# Nanobody design against ornithine aminotransferase

The target is ornithine aminotransferase from the FCB group, possibly a single domain of it: MLVIKPGQHGSTFGGYPLACAVSKASLEVIQEENLAQRSFVLGEKFRTALRNIQHPMLKLVRGKGLLNAIVVEPKNGYEAWDICLKLKDKGVLCKPTHRHIIRLAPPLVITEDQLMEVTDIINSVFNEI

The starting nanobody, numbered sequentially along the chain: DVQLQESGGGSVQAGGSLTLSCTASGLISNLDYFGWYRQAPGKERELIATIIFGVITMYKDSVQGRFIITRDNTGDNTKSTVTLQMNRLKPEDTAVYYCNTEDMVTDEETWGQGTRVTVSS

The predicted pose of the binder on its target:
Amino acid sequence: MLVIKPGQHGSTFGGYPLACAVSKASLEVIQEENLAQRSFVLGEKFRTALRNIQHPMLKLVRGKGLLNAIVVEPKNGYEAWDICLKLKDKGVLCKPTHRHIIRLAPPLVITEDQLMEVTDIINSVFNEI
Amino acid sequence: DVQLQESGGGSVQAGGSLTLSCTASGLISNLDYFGWYRQAPGKERELIATIIFGVITMYKDSVQGRFIITRDNTGDNTKSTVTLQMNRLKPEDTAVYYCNTEDMVTDEETWGQGTRVTVSS
């Protein structure tokens, strides 16, 4: 996605290779910064929604951008693996680490609506156990 | 590259206390999981305590209330020490105790060499 700021002048260099390269590099930096900002904003929304899940097994939600971890305390025969299997059955792929950590890395292209649907699915899995 | 060094094992009378230490060195910035395991003779290695993200602690029922796991990061970011304070020790706590960690980015698991704890009645 290209982002062009208001007030950016059209090129007066008539296709000079140096001027074109500088302009292209500037736009690519803006696009990368916007993707980083998007990752940060969506990640914070995701973790906020996960922290609202009311369940005794859910101990901590951590993450940076769209790289997230849920820490669970195994209870009543359920551990991180079992939760990941239930999530997979509902179309949410995650990775358990040991018995306690569920790693979730939504793709960068995920929409906010899709992300919130994922949080709803995670909440529903916790409600089943 | 992560290296774990355990220390603090030894012999103690029942009812006594010991403090085990596990010093992690090397590339420690992604070490968000630490566990203490133990293995008694003829038994499987079992997880007894874990500390996750430096704040969430969990214990096996047999040690809950007697053992305390903590993590302290020094200010140089090249070392982290995880301790296991073991109180009111029982003969059944006799085992080799192992420290374990996993790098959450690379998925590399590292184990210490173990430190022996003997609790005599």
């Amino acid at each position: 996605m290209l982002v062009i700021k208001p007030g950016q002048h059209g090129s007066t260099f008539g296709g000079y290779p140096l001027a074109c390269a500088v302009s292209k590099a500037s736009l690519e930096v803006i696009q990368e910064e916007n993707l980083a900002q998007r990752s940060f904003v969506l990640g914070e929304k995701f973790r906020t929604a996960l922290r609202n899940i009311q369940h005794p097994m859910l101990k901590l939600v951590r993450g940076k951008g769209l790289l997230n971890a849920i820490v669970v305390e195994p209870k009543n025969g359920y551990e991180a693996w079992d939760i990941c299997l239930k999530l997979k059955d509902k179309g949410v792929l995650c990775k358990p680490t040991h018995r306690h950590i569920i790693r979730l890395a939504p793709p960068l292209v995920i929409t906010e609506d899709q992300l919130m649907e994922v949080t709803d699915i995670i909440n529903s899995v916790f409600n089943e156990i | 590259d992560v290296q774990l060094q355990e220390s603090g094992g030894g012999s103690v009378q029942a009812g006594g206390s010991l403090t085990l230490s596990c010093t992690a060195s090397g590339l420690i910035s992604n070490l968000d999981y630490f566990g203490w395991y133990r293995q008694a003779p003829g038994k499987e290695r079992e997880l007894i305590a874990t500390i996750i993200f430096g704040v969430i602690t969990m214990y096996k029922d047999s040690v809950q209330g007697r053992f305390i796991i903590t993590r302290d990061n020094t200010g140089d970011n090249t070392k982290s020490t995880v301790t296991l304070q073991m109180n009111r020790l029982k003969p059944e706590d006799t085992a080799v105790y192992y420290c374990n960690t996993e790098d959450m980015v690379t998925d590399e698991e590292t184990w210490g060499q173990g430190t022996r704890v003997t609790v005599s009645s």

All structures and binding effects here are computational predictions, not measurements.

## 1. T50E/E102L

The binder's Thr50, in CDR2, only grazes target His100, while Glu102 in CDR3 hydrogen-bonds to target His98. Swapping both is predicted to impair binding, and the starting design remains the incumbent. The mutant cannot be placed reliably on the target. Leucine cannot make the hydrogen bond, and a new charge at 50 may be awkward, but the two effects cannot be separated.

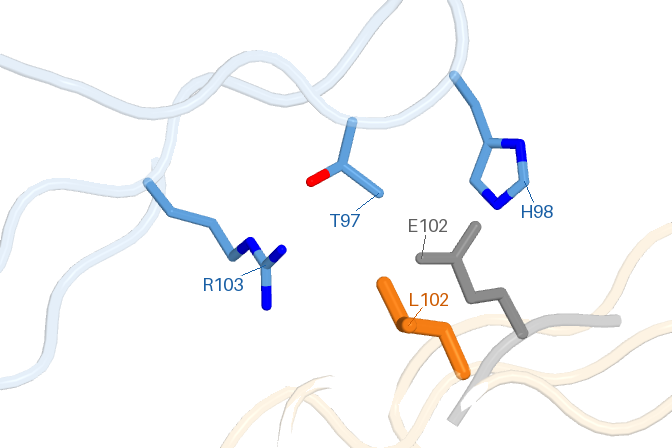
The E102L swap near target Thr97, His98 and Arg103, with the old side chain gray, the new one orange and target residues blue. The close-ups each come from a single predicted structure, whose polar contacts are dashed; the text counts only contacts that most of the models share.

## 2. V55E/E102Y

Val55 in CDR2 brushes target Leu60, and Glu102 again starts from its bond to His98. The predicted effect is positive, so both swaps are kept. Glu55 now rests against Leu60, and Tyr102 lies against target Thr97 and His98. A broad ring may serve this spot better than one hydrogen bond, though Glu55 could also account for the gain.

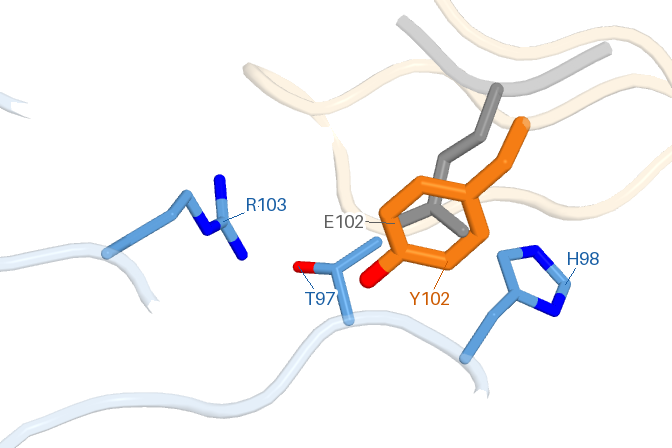
E102Y beside target Thr97, His98 and Arg103.

## 3. Y33F/V105T

Tyr33 in CDR1 sits against target His98 and Ile101 and hydrogen-bonds to His100; Val105 in CDR3 has no lasting contact. This mutant ranks lower than the incumbent and is dropped. Its binding mode is uncertain. Phenylalanine keeps the ring but lacks the hydroxyl, so losing the His100 bond is a plausible cause, although V105T may contribute.

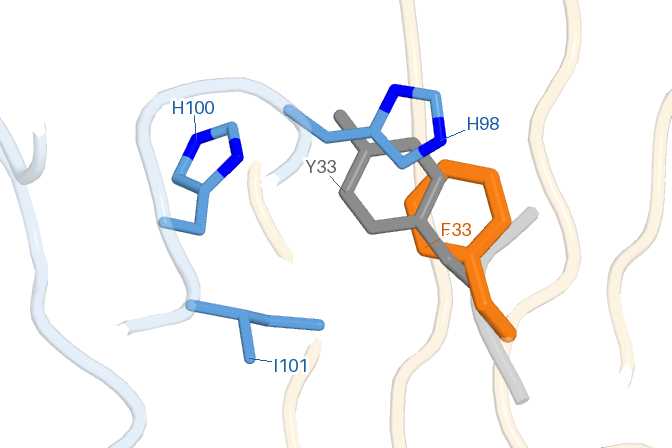
Y33F among target His98, His100 and Ile101.

## 4. V105A

Here the binder's Val105, which makes no consistent contact with the target, is shortened on its own. Predicted affinity is essentially unchanged, and valine stays. Alanine does not engage the target either, so the extra methyl groups appear to matter little at this stage.

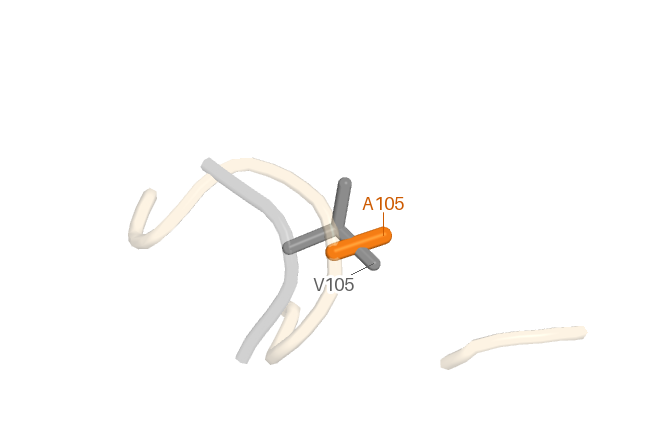
V105A, with no target residue near enough to draw.

## 5. D107Y

Asp107 in CDR3 forms salt bridges with Lys95 and Arg103, both on target strands. Replacing it with tyrosine is expected to reduce affinity sharply, and the incumbent stands. No dependable pose emerges. Because this is a single swap, the loss belongs to position 107: most likely the basic pair needs a compact carboxylate, and a bulky neutral ring cannot stand in.

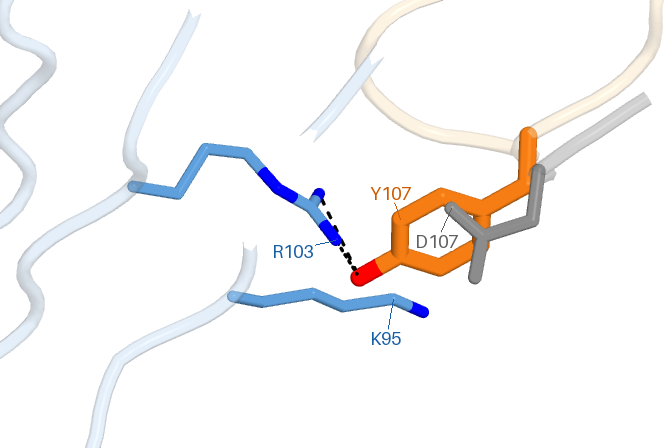
D107Y facing target Lys95 and Arg103.

## 6. M58F

Met58 in CDR2 lies across target Val72, Glu73 and His100. With phenylalanine there, the mutant ranks about level with the incumbent and is not adopted. The ring keeps those contacts and adds target Val71, but the binder's Ile56 loses its own contact with Val71. It looks as though one side chain gains what its neighbor gives up.

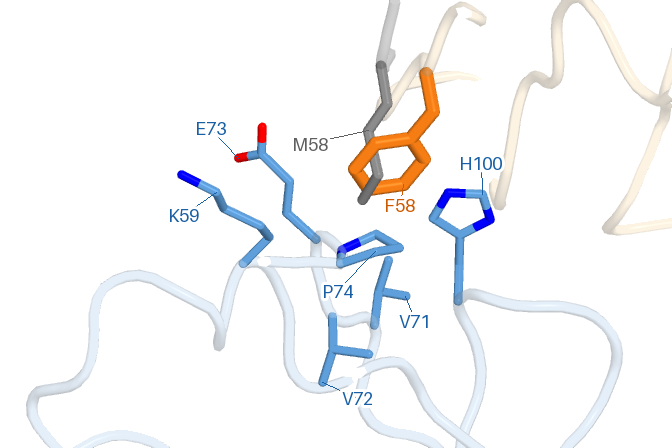
M58F with target Lys59, Val71, Val72, Glu73, Pro74 and His100.

## 7. Y33G/Y102N

Both binder tyrosines meet the target's His98 loop: Tyr33 touches His98, His100 and Ile101, and Tyr102 touches Thr97 and His98. Predicted affinity decreases, and neither swap is kept. The model cannot settle on a pose. Glycine and asparagine probably leave too little surface to cover the loop, though we cannot say which ring is missed more.

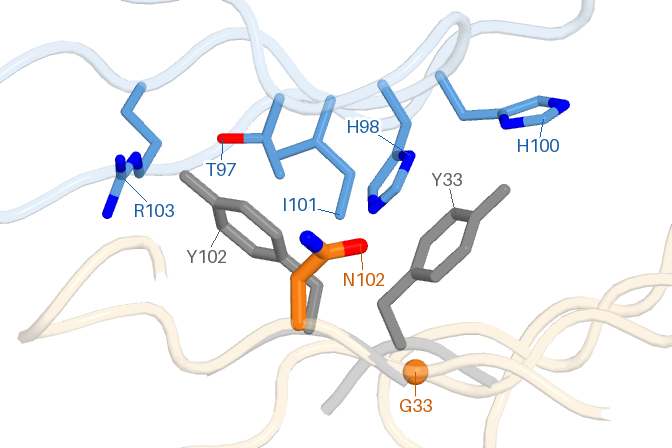
Y33G/Y102N superposed on the earlier pose, near target Thr97, His98, His100, Ile101 and Arg103.

## 8. I52V/M58L

Ile52 in CDR2 nestles against target Val71, His100 and Ile101, beside Met58 on Val72, Glu73 and His100. The predicted effect is strongly negative, so the incumbent is retained. There is no trustworthy complex to inspect. Both swaps are conservative, but valine is shorter than isoleucine and leucine branches where methionine is slender, which suggests that this patch needs the right shape as well as hydrophobicity.

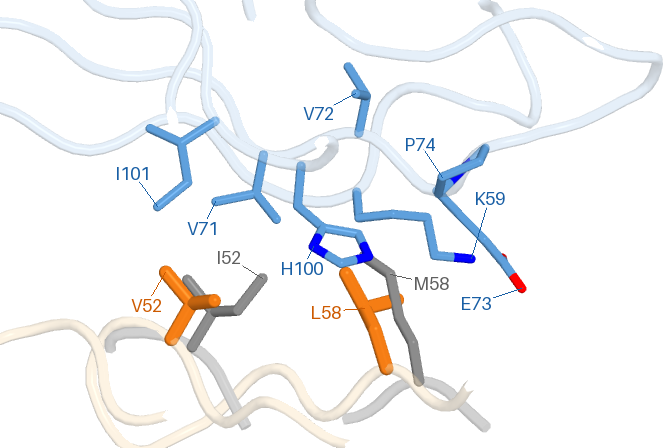
I52V/M58L near target Lys59, Val71, Val72, Glu73, Pro74, His100 and Ile101.

## 9. M104L

Met104 in CDR3 contacts target Ile101 and makes a backbone hydrogen bond to Arg103. The predicted effect of leucine is neutral, and methionine remains. Leu104 preserves both interactions and also reaches target Thr97. A nonpolar side chain of similar size seems to do the same job, and the extra contact brings no evident benefit.

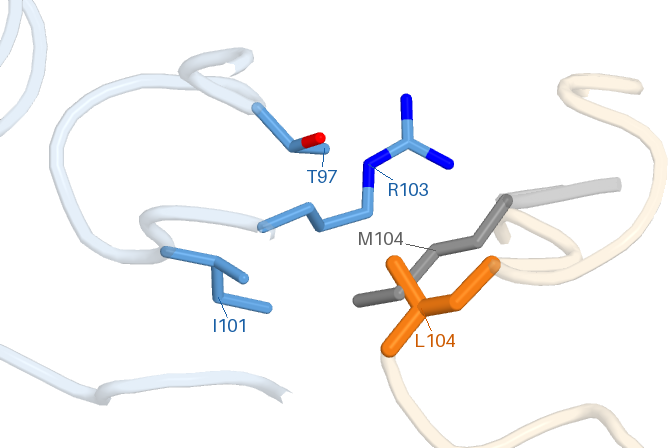
M104L beside target Thr97, Ile101 and Arg103.

## 10. F53G/Y102K

Phe53 in CDR2 covers target Leu60, Arg62, Ala69 and Val71, while Tyr102 leans on Thr97 and His98. The mutant ranks far lower and is discarded. Its position on the target is unresolved. Glycine would leave a largely hydrophobic strand surface bare, and lysine brings positive charge toward an already basic region; either could be costly.

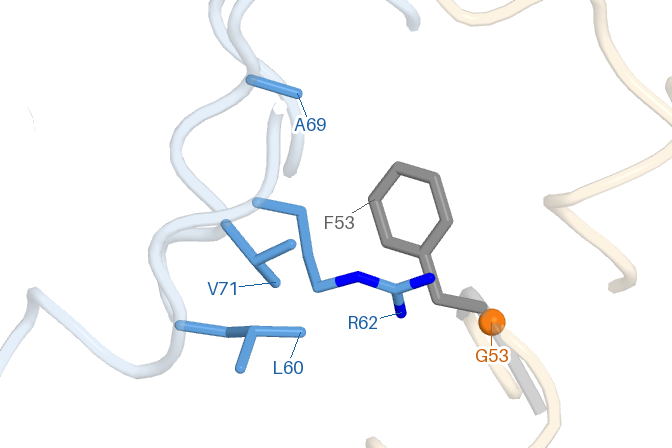
F53G superposed on the earlier pose, over target Leu60, Arg62, Ala69 and Val71.

## 11. I56V/M58F

Ile56 in CDR2 touches target Lys59, Leu60 and Val71, next to Met58 on Val72, Glu73 and His100. Together these swaps are predicted to improve binding, and the mutant becomes the incumbent. Val56 retains the isoleucine's contacts, while Phe58 keeps the methionine's and adds Lys59 and Val71. Since M58F alone was neutral, I56V makes the difference in this pairing, perhaps by leaving room for both residues to reach Val71.

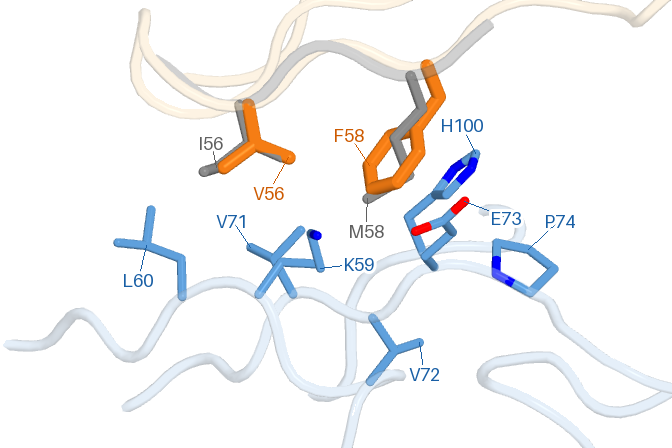
I56V/M58F against target Lys59, Leu60, Val71, Val72, Glu73, Pro74 and His100.

## 12. E109D

Glu109 in CDR3 makes only glancing contact with target His98. Shortening it to aspartate is expected to enhance affinity, and the swap is carried forward. Asp109 hydrogen-bonds to His98, and the binder's Asp107 gains close contact with target Arg103. The charge is the same, so the likely benefit is geometric: a shorter, less flexible side chain holds its carboxylate where the histidine can use it.

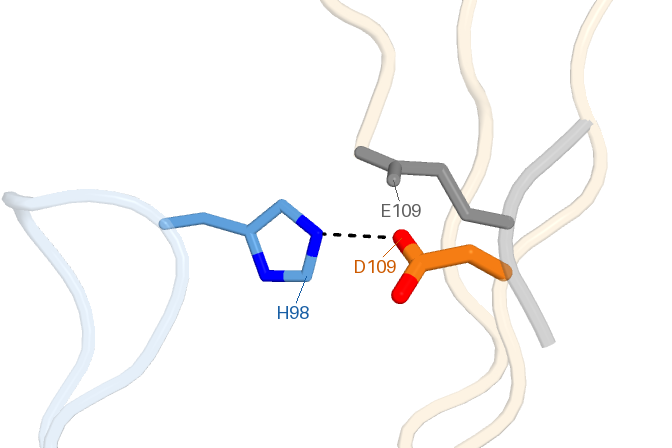
E109D next to target His98.

## 13. I28V

Ile28 lies in CDR1 and has no persistent partner on the target. Valine leaves predicted binding about where it was, so isoleucine stays. Val28 is equally uninvolved, as fits a position outside the interface.

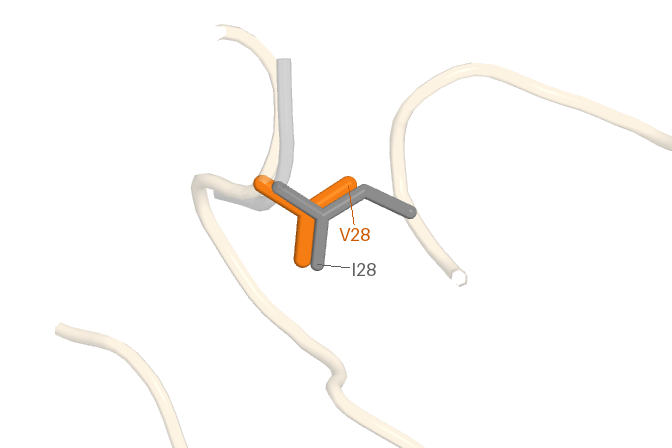
I28V, with no target residue within drawing range.

## 14. Y33H/D109E

In the incumbent, Tyr33 rests against target His98 and Ile101, and Asp109 hydrogen-bonds to His98. Predicted affinity decreases steeply, and both swaps are rejected. His33 touches His98 but no longer Ile101, Glu109 merely skims His98, and Asp107 loses its packing against target Arg103. Undoing E109D presumably explains part of the drop, and the smaller, more polar ring at 33 may add to it.

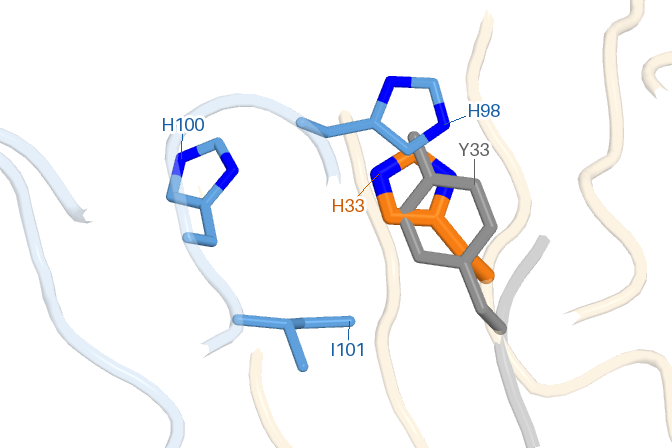
Y33H near target His98, His100 and Ile101.

## 15. F58Y/M104V

Phe58 spans target Val71, Val72, Glu73 and His100. Met104, in the current model, touches Ala69 and keeps its backbone bond to Arg103. This pair is predicted to impair binding severely, leaving the incumbent in place.

The nanobody shifts. Tyr58 leaves the strand for target Arg99 and His100, while Val104 meets Arg62, Ala69 and Ile101 with the backbone bond intact. The binder's Asp32 gains a salt bridge to Arg62 and Tyr102 reaches Ile101, but Ile52 loses Ile101 and Phe53 loses Ala69 and Val71. Either swap could drive the movement, and the new contacts apparently cannot replace the lost hydrophobic packing.

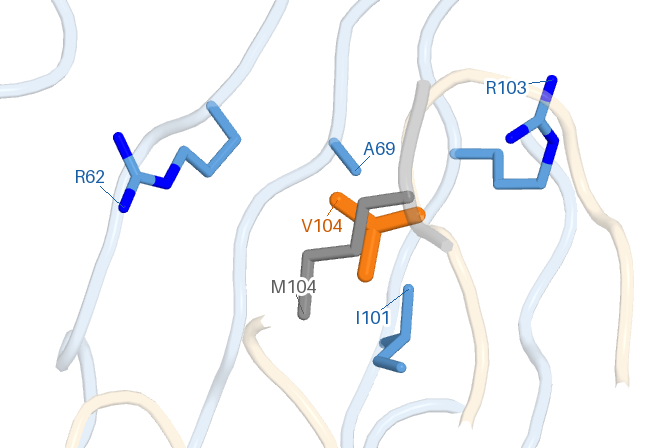
M104V near target Arg62, Ala69, Ile101 and Arg103, with the earlier binder superposed on the mutant's pose.

## 16. F53V/M104F

Phe53 sits over target Leu60, Arg62, Ala69 and Val71, and Met104 against Ala69 with its backbone bonded to Arg103. The mutant ranks much lower and is set aside.

Again the pose moves. Val53 retains only Leu60, while Phe104 keeps the backbone bond and spreads over target Arg62, Gly63, Leu67, Asn68 and Ala69. The binder's Asp32 pairs with Arg62, Tyr37 bonds to His98, and Tyr102 reaches Ile101. Meanwhile Ile52 loses Ile101, Val56 loses Leu60, and Glu55 loses a salt bridge it had formed with Arg62. A ring added in CDR3 seems a poor substitute for one removed from CDR2, though neither swap is tested alone.

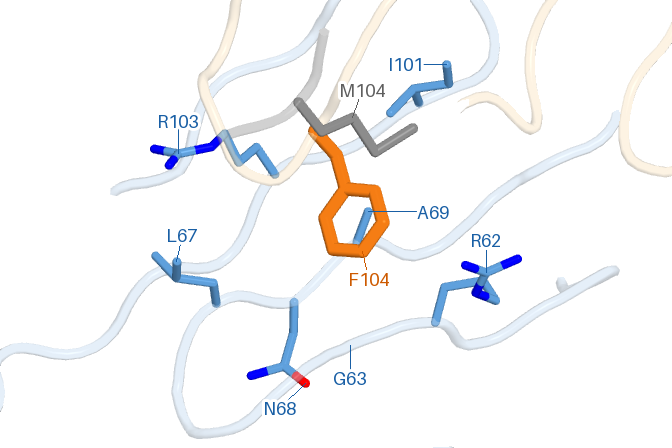
M104F with target Arg62, Gly63, Leu67, Asn68, Ala69, Ile101 and Arg103.

## 17. D103S/M104L

The binder's Asp103 has no stable contact, and neighboring Met104 touches target Ala69 and bonds through its backbone to Arg103. Predicted affinity increases, and both swaps are kept.

Ser103 also stays clear of the target. Leu104 holds the backbone bond and fits against target Leu67, Asn68, Ala69 and Arg103, although Asp107 gives up its salt bridge to Arg103. M104L was neutral in an earlier background, so serine may help the loop seat the leucine, or the intervening swaps may have changed its surroundings. The contacts do not decide between these.

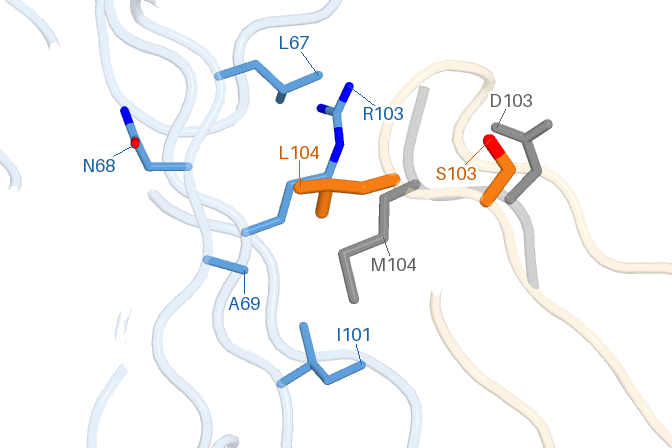
D103S/M104L near target Leu67, Asn68, Ala69, Ile101 and Arg103.

## The final design and what the target wants

The best design carries V55E/I56V/M58F/E102Y/D103S/M104L/E109D, ranks far higher than the start in predicted binding, and has a confidently modelled interface.

Its sequence is: DVQLQESGGGSVQAGGSLTLSCTASGLISNLDYFGWYRQAPGKERELIATIIFGEVTFYKDSVQGRFIITRDNTGDNTKSTVTLQMNRLKPEDTAVYYCNTYSLVTDEDTWGQGTRVTVSS

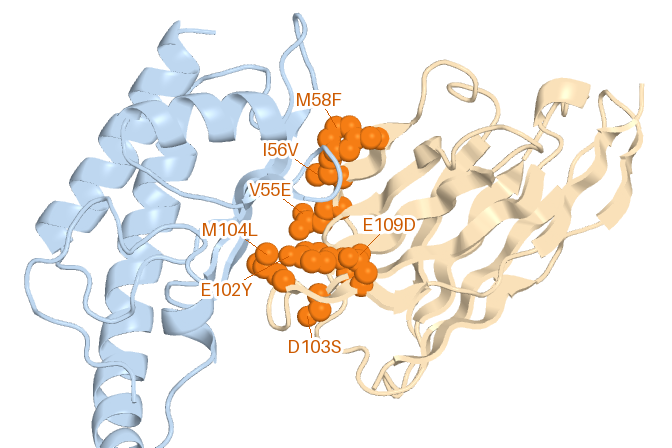
The final complex, with the target pale blue, the binder pale orange and side chains that differ from the start as orange spheres.

On the target's strand surface, the predictions favor closely fitted nonpolar side chains from CDR2: Ile52 against Val71, His100 and Ile101, a ring at 53 over Leu60, Arg62, Ala69 and Val71, and Phe58 along Val71 to Glu73, paired with the smaller Val56. At the edge, the binder's Glu55 offers a charge to target Arg62.

Around target His98 they favor tyrosines at binder positions 33 and 102, with a short acid at 109 as a hydrogen-bond partner; the binder's Asn100 also bonds to this histidine. Position 107 calls for aspartate, which ends up salt-bridged to target Lys95 and in contact with Arg103. Position 104 suits a medium-sized nonpolar residue whose backbone bonds to Arg103, finally leucine alongside Ser103. Binder positions 28 and 105 tolerated smaller side chains, though Val105 eventually touches target Leu67.

The clearest thing to avoid is trading the acid at 107 for a bulky neutral residue. On the evidence of paired swaps, the predictions also disfavor altering Tyr33, shrinking Ile52 or Phe53, and gaining contacts at 104 at the expense of the CDR2 packing.